Engineer: This face of the circadian clock protein KaiB from Mesorhizobium mixes greasy helix side chains with an acidic strand and scattered charges. How does an antibody cover the greasy parts without stranding charged groups away from water?

The target is: MSHNNLSVLRATLRLYIAGDTPAARRALESRLKIQEFAGGIEIETVDILVHPEEAEKAGILATPTLSDESATPPRRLVGDISNIDQVLDYFGYYKKDGGHDHS

The starting Fv is: VH: QVQLVQSGAEVKKPGSSVKVSCKASGGRFNVHLMGWVRQAPGQGLEWVGSVNINSGKTNYARKFQGRVTITADKSSNIAYMELTSLRFEDTAVYYCARTIVLIWRNPGRYVSELITVWGQGTTVTVSS VL: QSALTQPPSASGSPGQSVTISCTGTYNDGGKIEIVSWYQQHAGKVPKLMIFEVKHRLSGVPDRFSGSKSGNTASLTVSGLQAEDEADYYCSSYDSSESTLVFGGGTKLTVL

Backbone model:
Amino acid sequence: MSHNNLSVLRATLRLYIAGDTPAARRALESRLKIQEFAGGIEIETVDILVHPEEAEKAGILATPTLSDESATPPRRLVGDISNIDQVLDYFGYYKKDGGHDHS
Amino acid sequence: QVQLVQSGAEVKKPGSSVKVSCKASGGRFNVHLMGWVRQAPGQGLEWVGSVNINSGKTNYARKFQGRVTITADKSSNIAYMELTSLRFEDTAVYYCARTIVLIWRNPGRYVSELITVWGQGTTVTVSS
Amino acid sequence: QSALTQPPSASGSPGQSVTISCTGTYNDGGKIEIVSWYQQHAGKVPKLMIFEVKHRLSGVPDRFSGSKSGNTASLTVSGLQAEDEADYYCSSYDSSESTLVFGGGTKLTVL
């Protein structure tokens, strides 16, 4: 399996983008910053122009969207995710030594 | 701001071993992935391997398989790299490196890994 | 030897543009998909400049740009300045070996 050795990190969030737009570029940079702050978070990125079935299946109506698909209903932030503290707060991530709790 | 602080310089004889430590501190969240990169004098960067600090799972570059052991202490957020059967060509600066993983779902799932923070480097000199 | 090939050196005068190439072949016949670029000034630790082919890290001047065509990634430095004199490394993840790979590095000289 060509990607197997990095699979010790499991995706906790999913980021939906649509092509190569300024909004998508900002979302990708924000994704990097989120993971820099909270290194235990994996974000799986989906380009819905390449995989429109993924948007339909998940009910994605706008991009960018950052989503926790494990919640019922899914917890999602639509649009600008550049406020890293707001993103971490929304998904319940907290300080060092307790980063596994999501409240 | 995560900072990586490494142990001090080492002078070793051929055939011996060296163990370098790297402590992560100063960040809001624990570091989960730690890699090692070396650079011989006047040469380029060379990936050695990595450890997931939480699970202890490792991955080693083929060139170092069998001679390198990378370990971690989750409670202290310290990673170690031990290199055995040292040779003159192992003389290099060894960097620890905090990495993050970027994942794409399409076309097919694929992965990239980035080094976002570097330690100050540990010089290992192998001489008789 | 690295699976990512860079020219060993490149040079330009202040104000000019210089392009550094990075061409890769993986052992399993795979191709470069995602490339990152690192800068290392003499005597300093490397730092990440560009990720995912073309995205500049915060604080990187926009005169640095990345691109990819086929199996070759390129770093272009426009409006060359003296402080751009450094070694530049491309990097990619080799899925078949599950390891990070660096190019051999390119020494950029500002004339």

Analyst: All structures and binding effects here are computed predictions, not measurements. Numbering is sequential along each chain. Antibody residues carry VH or VL, and unlabelled residues are KaiB's.

Engineer: Take VH Arg105Ile + VL Ser95Met. The CDR-H3 arginine forms salt bridges with Glu44 and Glu54, packs against Val46 and shares a backbone hydrogen bond with Thr45, although Arg14 is close. The serine grazes His3.

Analyst: This candidate comes out far behind the start in the prediction, with no reliable placement on KaiB. Isoleucine cannot pair with glutamates, a likely cost, though the methionine may contribute.

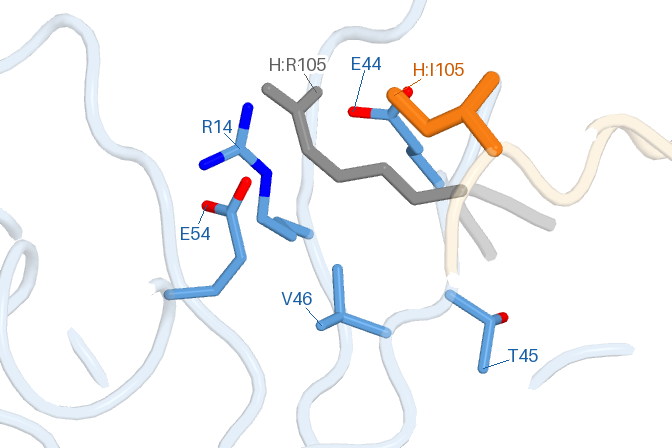
VH Arg105Ile is overlaid on the earlier pose near Glu44, Thr45 and Glu54, with the old side chain gray, the new orange and target residues blue. These views use one predicted model apiece and draw its polar contacts as dashes; some don't hold up in repeat predictions, and the text doesn't count them.

Engineer: What about VH His32Thr + VH Arg109Gln? The CDR-H1 histidine lies against Gly39 and Gly40, while the arginine just brushes Glu44.

Analyst: The modelled interaction gets much weaker, and no binding mode is convincing. Glycines expose the backbone, which a ring may cover better than threonine does. Removing a positive charge beside the acidic strand could also hurt.

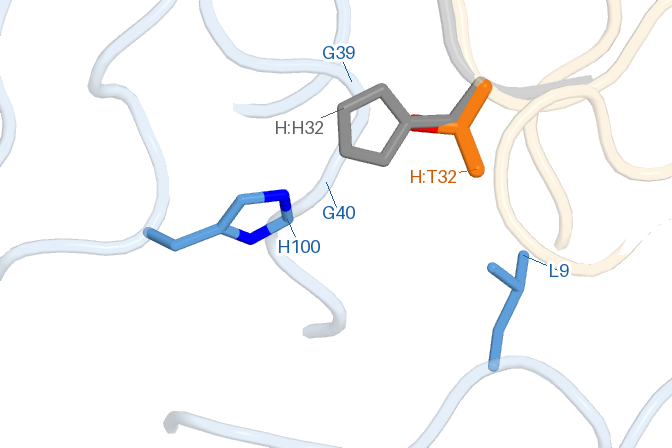
VH His32Thr is overlaid on the earlier pose beside Leu9, Gly39 and Gly40.

Engineer: And VL Lys54Ser + VL Glu97Leu + VL Ser98Asn? The CDR-L2 lysine pairs with Asp20. In CDR-L3, the glutamate has no lasting contact and the serine skims Ser2.

Analyst: It comes out behind in the prediction. None of the new residues holds a steady contact, and the lost salt bridge is a plausible cause. Elsewhere, VH Ile100 gains Glu36, but VH Phe29 loses Phe37 and Leu88, and VH Arg28 loses its backbone bond to Lys96.

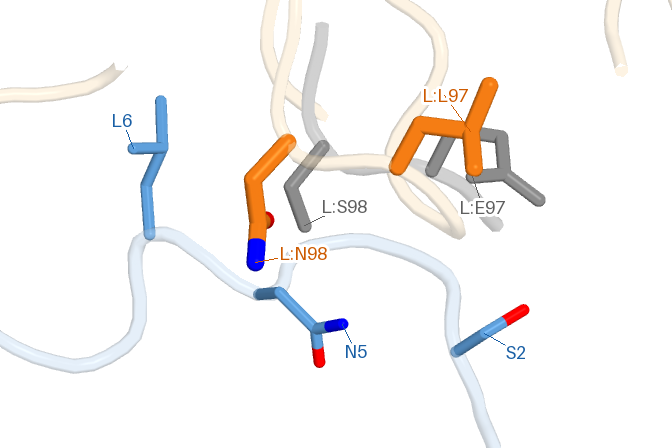
VL Glu97Leu + VL Ser98Asn are shown with Ser2, Asn5 and Leu6.

Engineer: How does VH Asn59Thr + VL Glu97Ser fare? The CDR-H2 asparagine only grazes Asn5, and the glutamate has no steady partner.

Analyst: The prediction is about level, so the start remains the best design so far. VH Thr59 hydrogen-bonds to Asn5, while VL Ser97 stays unengaged. A bond to the exposed terminal segment may do little more than replace one to water.

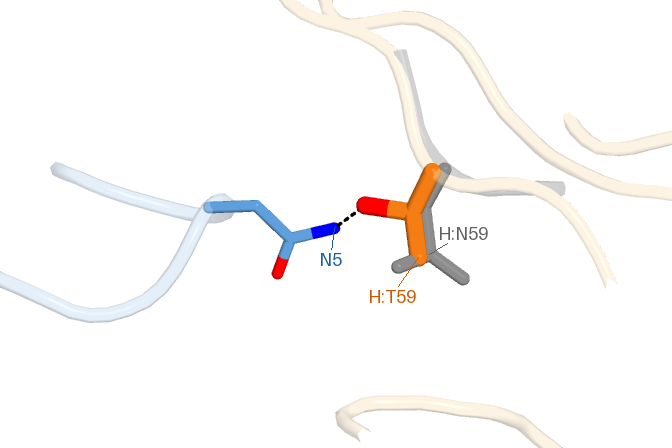
VH Asn59Thr is shown beside Asn5.

Engineer: Consider VH Phe29Val + VH Trp104Tyr + VH Arg105Glu. The phenylalanine nestles among Phe37, Ala38, Leu88, Tyr93, Tyr94 and Lys95. The tryptophan covers Ile17, Leu28 and Thr45, and the arginine bridges Glu44 and Glu54.

Analyst: The prediction puts it far behind, without a trustworthy pose. Two hydrophobic side chains shrink, and an acid would face two acids. Any of these could be responsible.

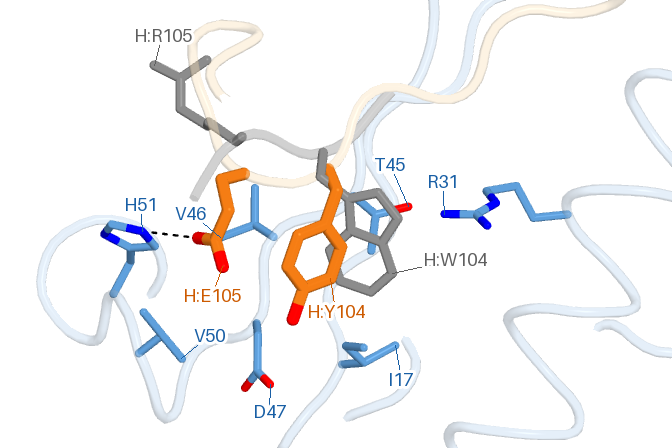
VH Trp104Tyr + VH Arg105Glu are shown with Ile17, Arg31, Thr45 and Val46.

Engineer: What happens with VH Arg28Asp + VH Leu102Glu + VH Arg109Asn? VH Arg28 pairs with Asp85 and bonds to the Lys96 backbone, the leucine rests against Arg31, and VH Arg109 brushes Glu44.

Analyst: A much weaker modelled interaction results, and the placement is uncertain. All three swaps make the antibody more negative, which probably suits this acid-rich surface poorly, especially near Asp85.

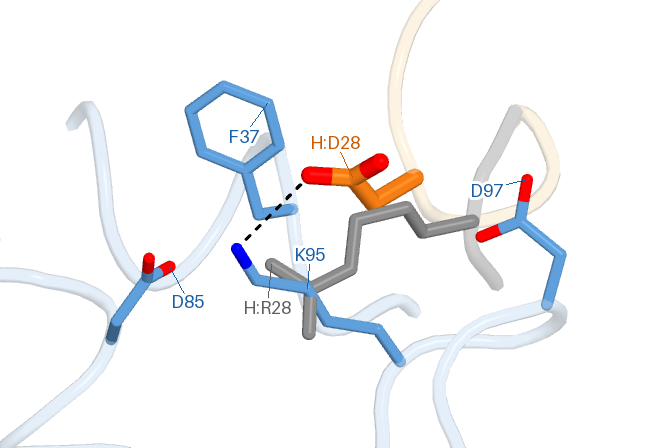
VH Arg28Asp is shown with Phe37, Asp85, Lys95 and Asp97.

Engineer: Then VH His32Leu + VH Trp104Pro + VH Asn106Pro? The histidine covers Gly39 and Gly40, the tryptophan sits on the Ile17 and Leu28 patch, and the asparagine touches His51.

Analyst: This falls far behind in the prediction, with no dependable docking. Two rings are gone, and prolines restrict the backbone on both sides of VH Arg105, possibly spoiling its pairing with the target strand.

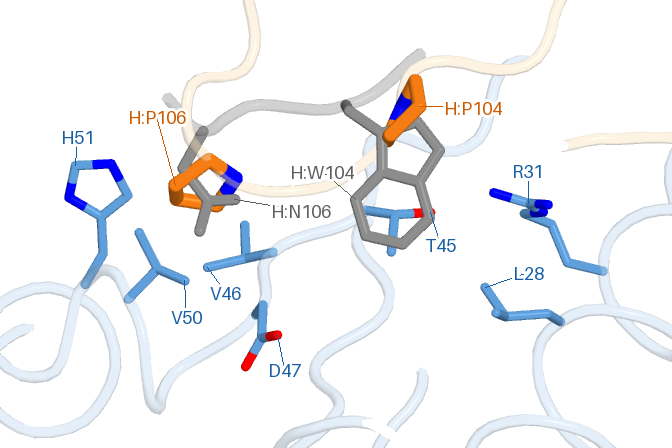
VH Trp104Pro + VH Asn106Pro are overlaid on the earlier pose near Leu28, Thr45 and His51.

Engineer: How about VH Phe29His + VH Ile100Leu? The phenylalanine occupies the cluster around Phe37 and Tyr93, and the CDR-H3 isoleucine meets Leu32 and Gln35 on a helix.

Analyst: It comes out ahead in the prediction and becomes the best design so far. VH Leu100 keeps both contacts and adds Glu36, whereas VH His29 merely grazes Glu36 and Phe37. VH His32 gains a hydrogen bond to the Gly39 backbone, and VH Arg28 loses its bond to Lys96. Leucine's different branching may fit the helix better, but the swaps are not separated.

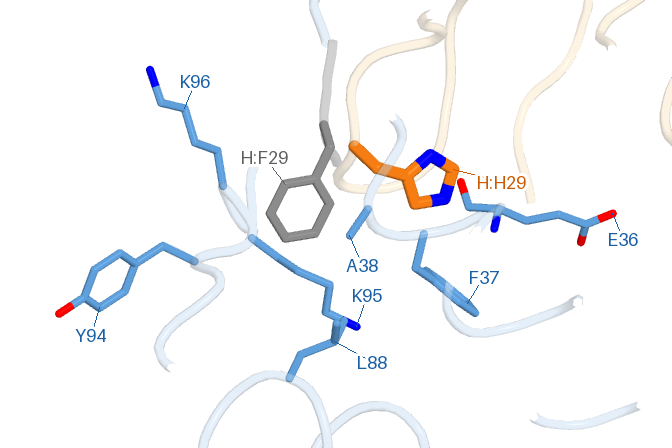
VH Phe29His is shown with Glu36, Phe37, Leu88 and Tyr94.

Engineer: From there, what of VH His29Phe + VH Lys57Thr + VH Thr99Ile? The histidine grazes Glu36 and Phe37, the lysine skims Asn5, and the threonine has no regular contact.

Analyst: The modelled interaction gets stronger, and all three swaps carry forward. VH Phe29 packs against Ala38, Tyr93 and Tyr94, while the other two find no steady partner. VH Arg28 gains a backbone bond to Phe37 and contact with Leu88. Glu36 picks up VH Val2, while losing its contacts with VH Arg98 and its packing with VH Thr116. Restored aromatic packing may help, as might indirect shaping of the loops.

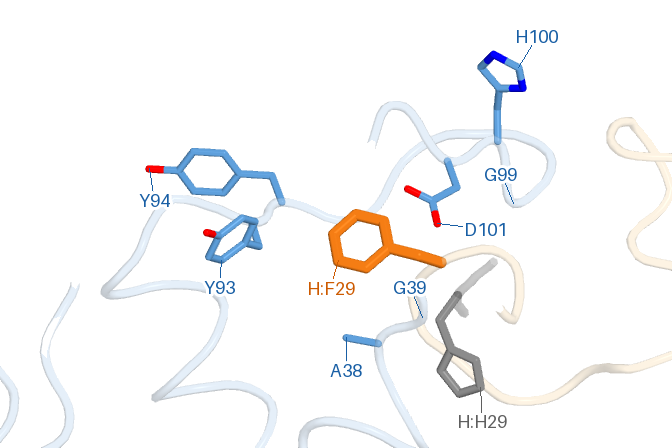
VH His29Phe is shown with Ala38, Tyr93 and Tyr94.

Engineer: Take VH Arg28Pro + VH Arg105Leu + VL Ser58Val. VH Arg28 now pairs with Asp85 and Asp89 and bonds to the Phe37 and Tyr93 backbones. VH Arg105 holds Glu44, Glu54 and Thr45, and the serine hydrogen-bonds to Glu29.

Analyst: Against the best design so far, it comes out far behind in the prediction, and no pose is credible. Each swap puts a nonpolar group where an acid had a polar partner, which likely explains the drop.

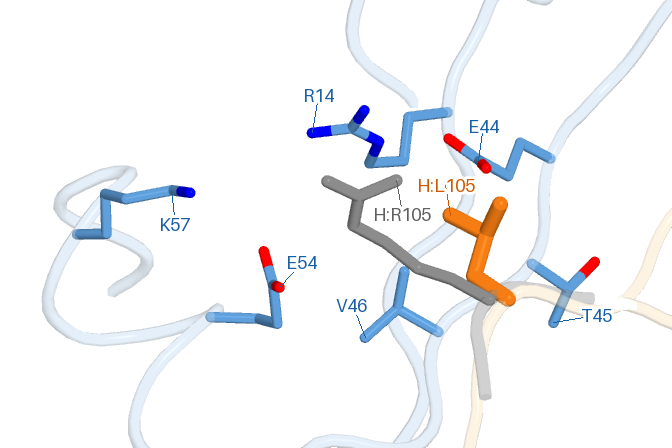
VH Arg105Leu is overlaid on the earlier pose near Glu44, Thr45 and Glu54.

Engineer: And VH Phe29Leu + VH Leu100Tyr + VL Arg56Val? The phenylalanine touches Ala38, Tyr93 and Tyr94, the leucine meets Leu32, Gln35 and Glu36, and the arginine grazes Glu29.

Analyst: The modelled interaction gets far weaker. The antibody shifts, with VH Leu29 keeping only Ala38, VH Tyr100 only Gln35, and VL Val56 still grazing Glu29. VH Thr116 and VH Val117 lose Glu36, and VH Arg28 loses packing with Phe37. Tyrosine may be too bulky against the helix, though the other swaps could share the blame.

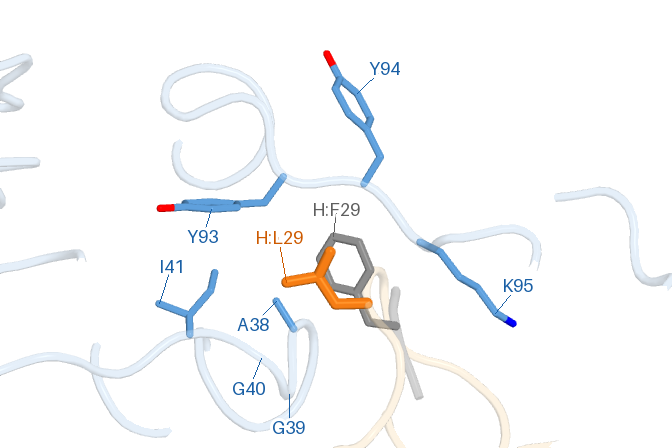
VH Phe29Leu is shown with Ala38, Tyr93 and Tyr94.

Engineer: What about VH Phe29Lys + VL Glu52Asp? The ring rests against Ala38 and the two tyrosines, and the CDR-L2 glutamate forms a salt bridge with Arg31.

Analyst: This pair trails by a wide margin in the prediction, lacking a reliable pose. Lysine would bring charge into a hydrophobic patch, and the shorter aspartate may struggle to reach Arg31.

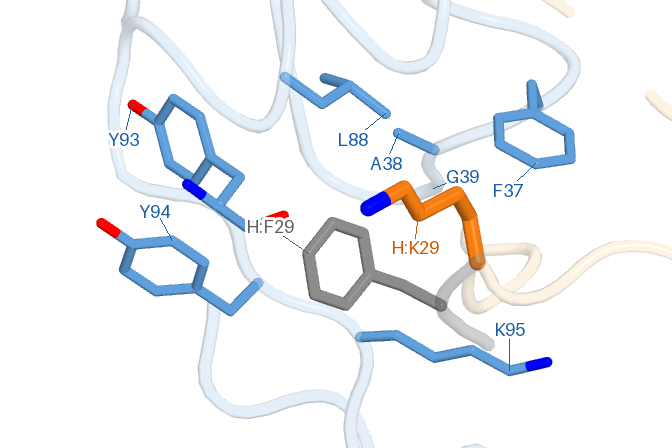
VH Phe29Lys is overlaid on the earlier pose among Phe37, Ala38, Tyr93 and Tyr94.

Engineer: Consider VH His32Phe + VH Trp104Lys + VL Lys54Ser. The histidine lies on Gly39 and Gly40, the tryptophan covers Ile17, Leu28 and Thr45, and the lysine pairs with Asp20.

Analyst: The modelled interaction is much weaker, with no convincing placement. VL Lys54Ser also belongs to an earlier, milder setback, so the VH swaps probably add damage. Lysine lacks tryptophan's broad nonpolar face, and phenylalanine lacks histidine's hydrogen-bonding atoms.

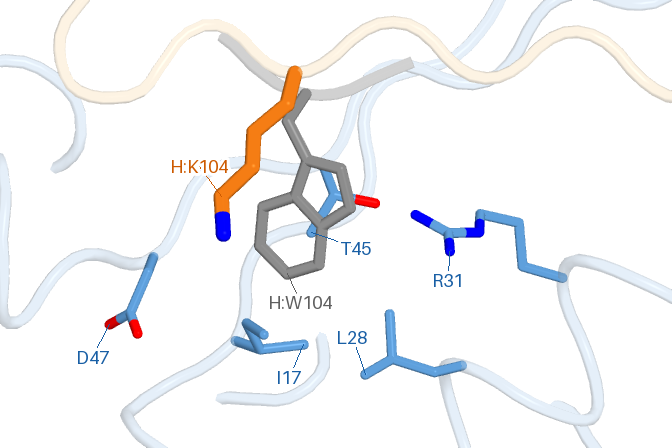
VH Trp104Lys is shown with Ile17, Leu28, Arg31 and Thr45.

Engineer: How does VH Arg98Asn + VH Thr116Ser do? At the base of CDR-H3, the arginine hydrogen-bonds to the Gln35 backbone and the threonine to Glu36.

Analyst: It comes out ahead in the prediction, and both swaps are kept. Each new residue only brushes Glu36, so the contacts do not explain the gain. Smaller side chains might let the loop settle more comfortably.

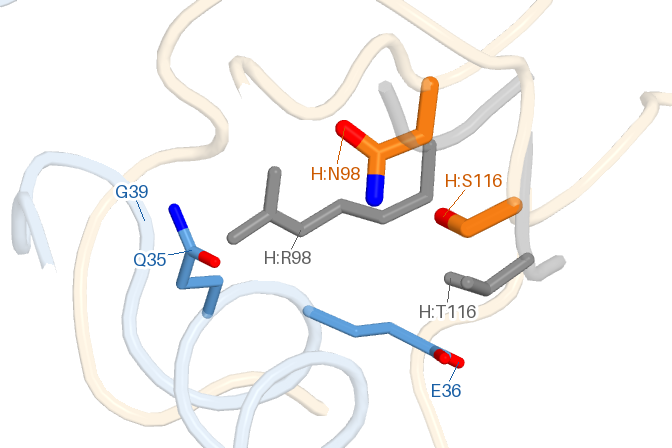
VH Arg98Asn + VH Thr116Ser are shown with Gln35, Glu36 and Gly39.

Engineer: Where does that leave the design?

Analyst: That candidate is the best overall, far ahead of the start in the prediction and with a confidently modelled interface. It carries VH Lys57Thr + VH Arg98Asn + VH Thr99Ile + VH Ile100Leu + VH Thr116Ser.

Its sequence is: VH: QVQLVQSGAEVKKPGSSVKVSCKASGGRFNVHLMGWVRQAPGQGLEWVGSVNINSGTTNYARKFQGRVTITADKSSNIAYMELTSLRFEDTAVYYCANILVLIWRNPGRYVSELISVWGQGTTVTVSS VL: QSALTQPPSASGSPGQSVTISCTGTYNDGGKIEIVSWYQQHAGKVPKLMIFEVKHRLSGVPDRFSGSKSGNTASLTVSGLQAEDEADYYCSSYDSSESTLVFGGGTKLTVL

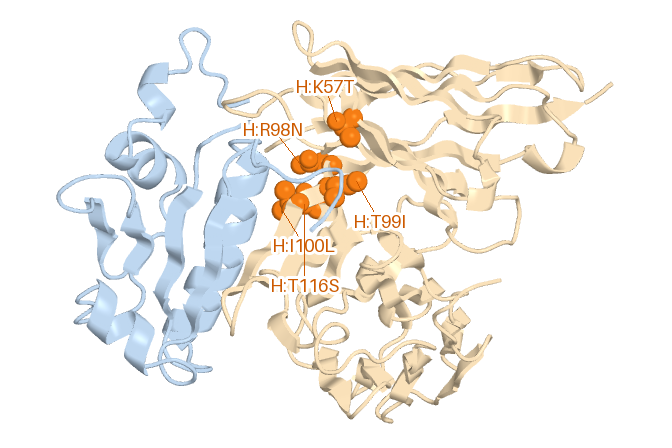
The final complex shows KaiB in pale blue, the antibody in pale orange and side chains that differ from the start as orange spheres.

Engineer: So what does this target want from a binder?

Analyst: The predictions favor hydrophobic anchors bordered by matched charges, though no swap appears alone. VH Trp104 covers Ile17 and Leu28, VH Leu100 fits the helix at Leu32, and VH Phe29 meets Ala38 and Tyr93, where histidine is also tolerated. VH His32 lies over Gly39 and Gly40, and the backbones of VH Ile103 and VH Arg105 pair with Thr45.

Around these, VH Arg28 serves Asp85 and Asp89, VH Arg105 serves Glu44 and Glu54, and VH Arg109 reaches Glu42 and Glu44. VL Glu52 meets Arg31, VL Lys54 meets Asp20, and VL Ser58 bonds to Glu29. Small polar residues suit VH positions 98 and 116.

The predictions argue against acidic or nonpolar replacements for the acid-facing arginines, lysine in place of the aromatic anchors, prolines beside the strand pairing, and a bulky ring at VH position 100.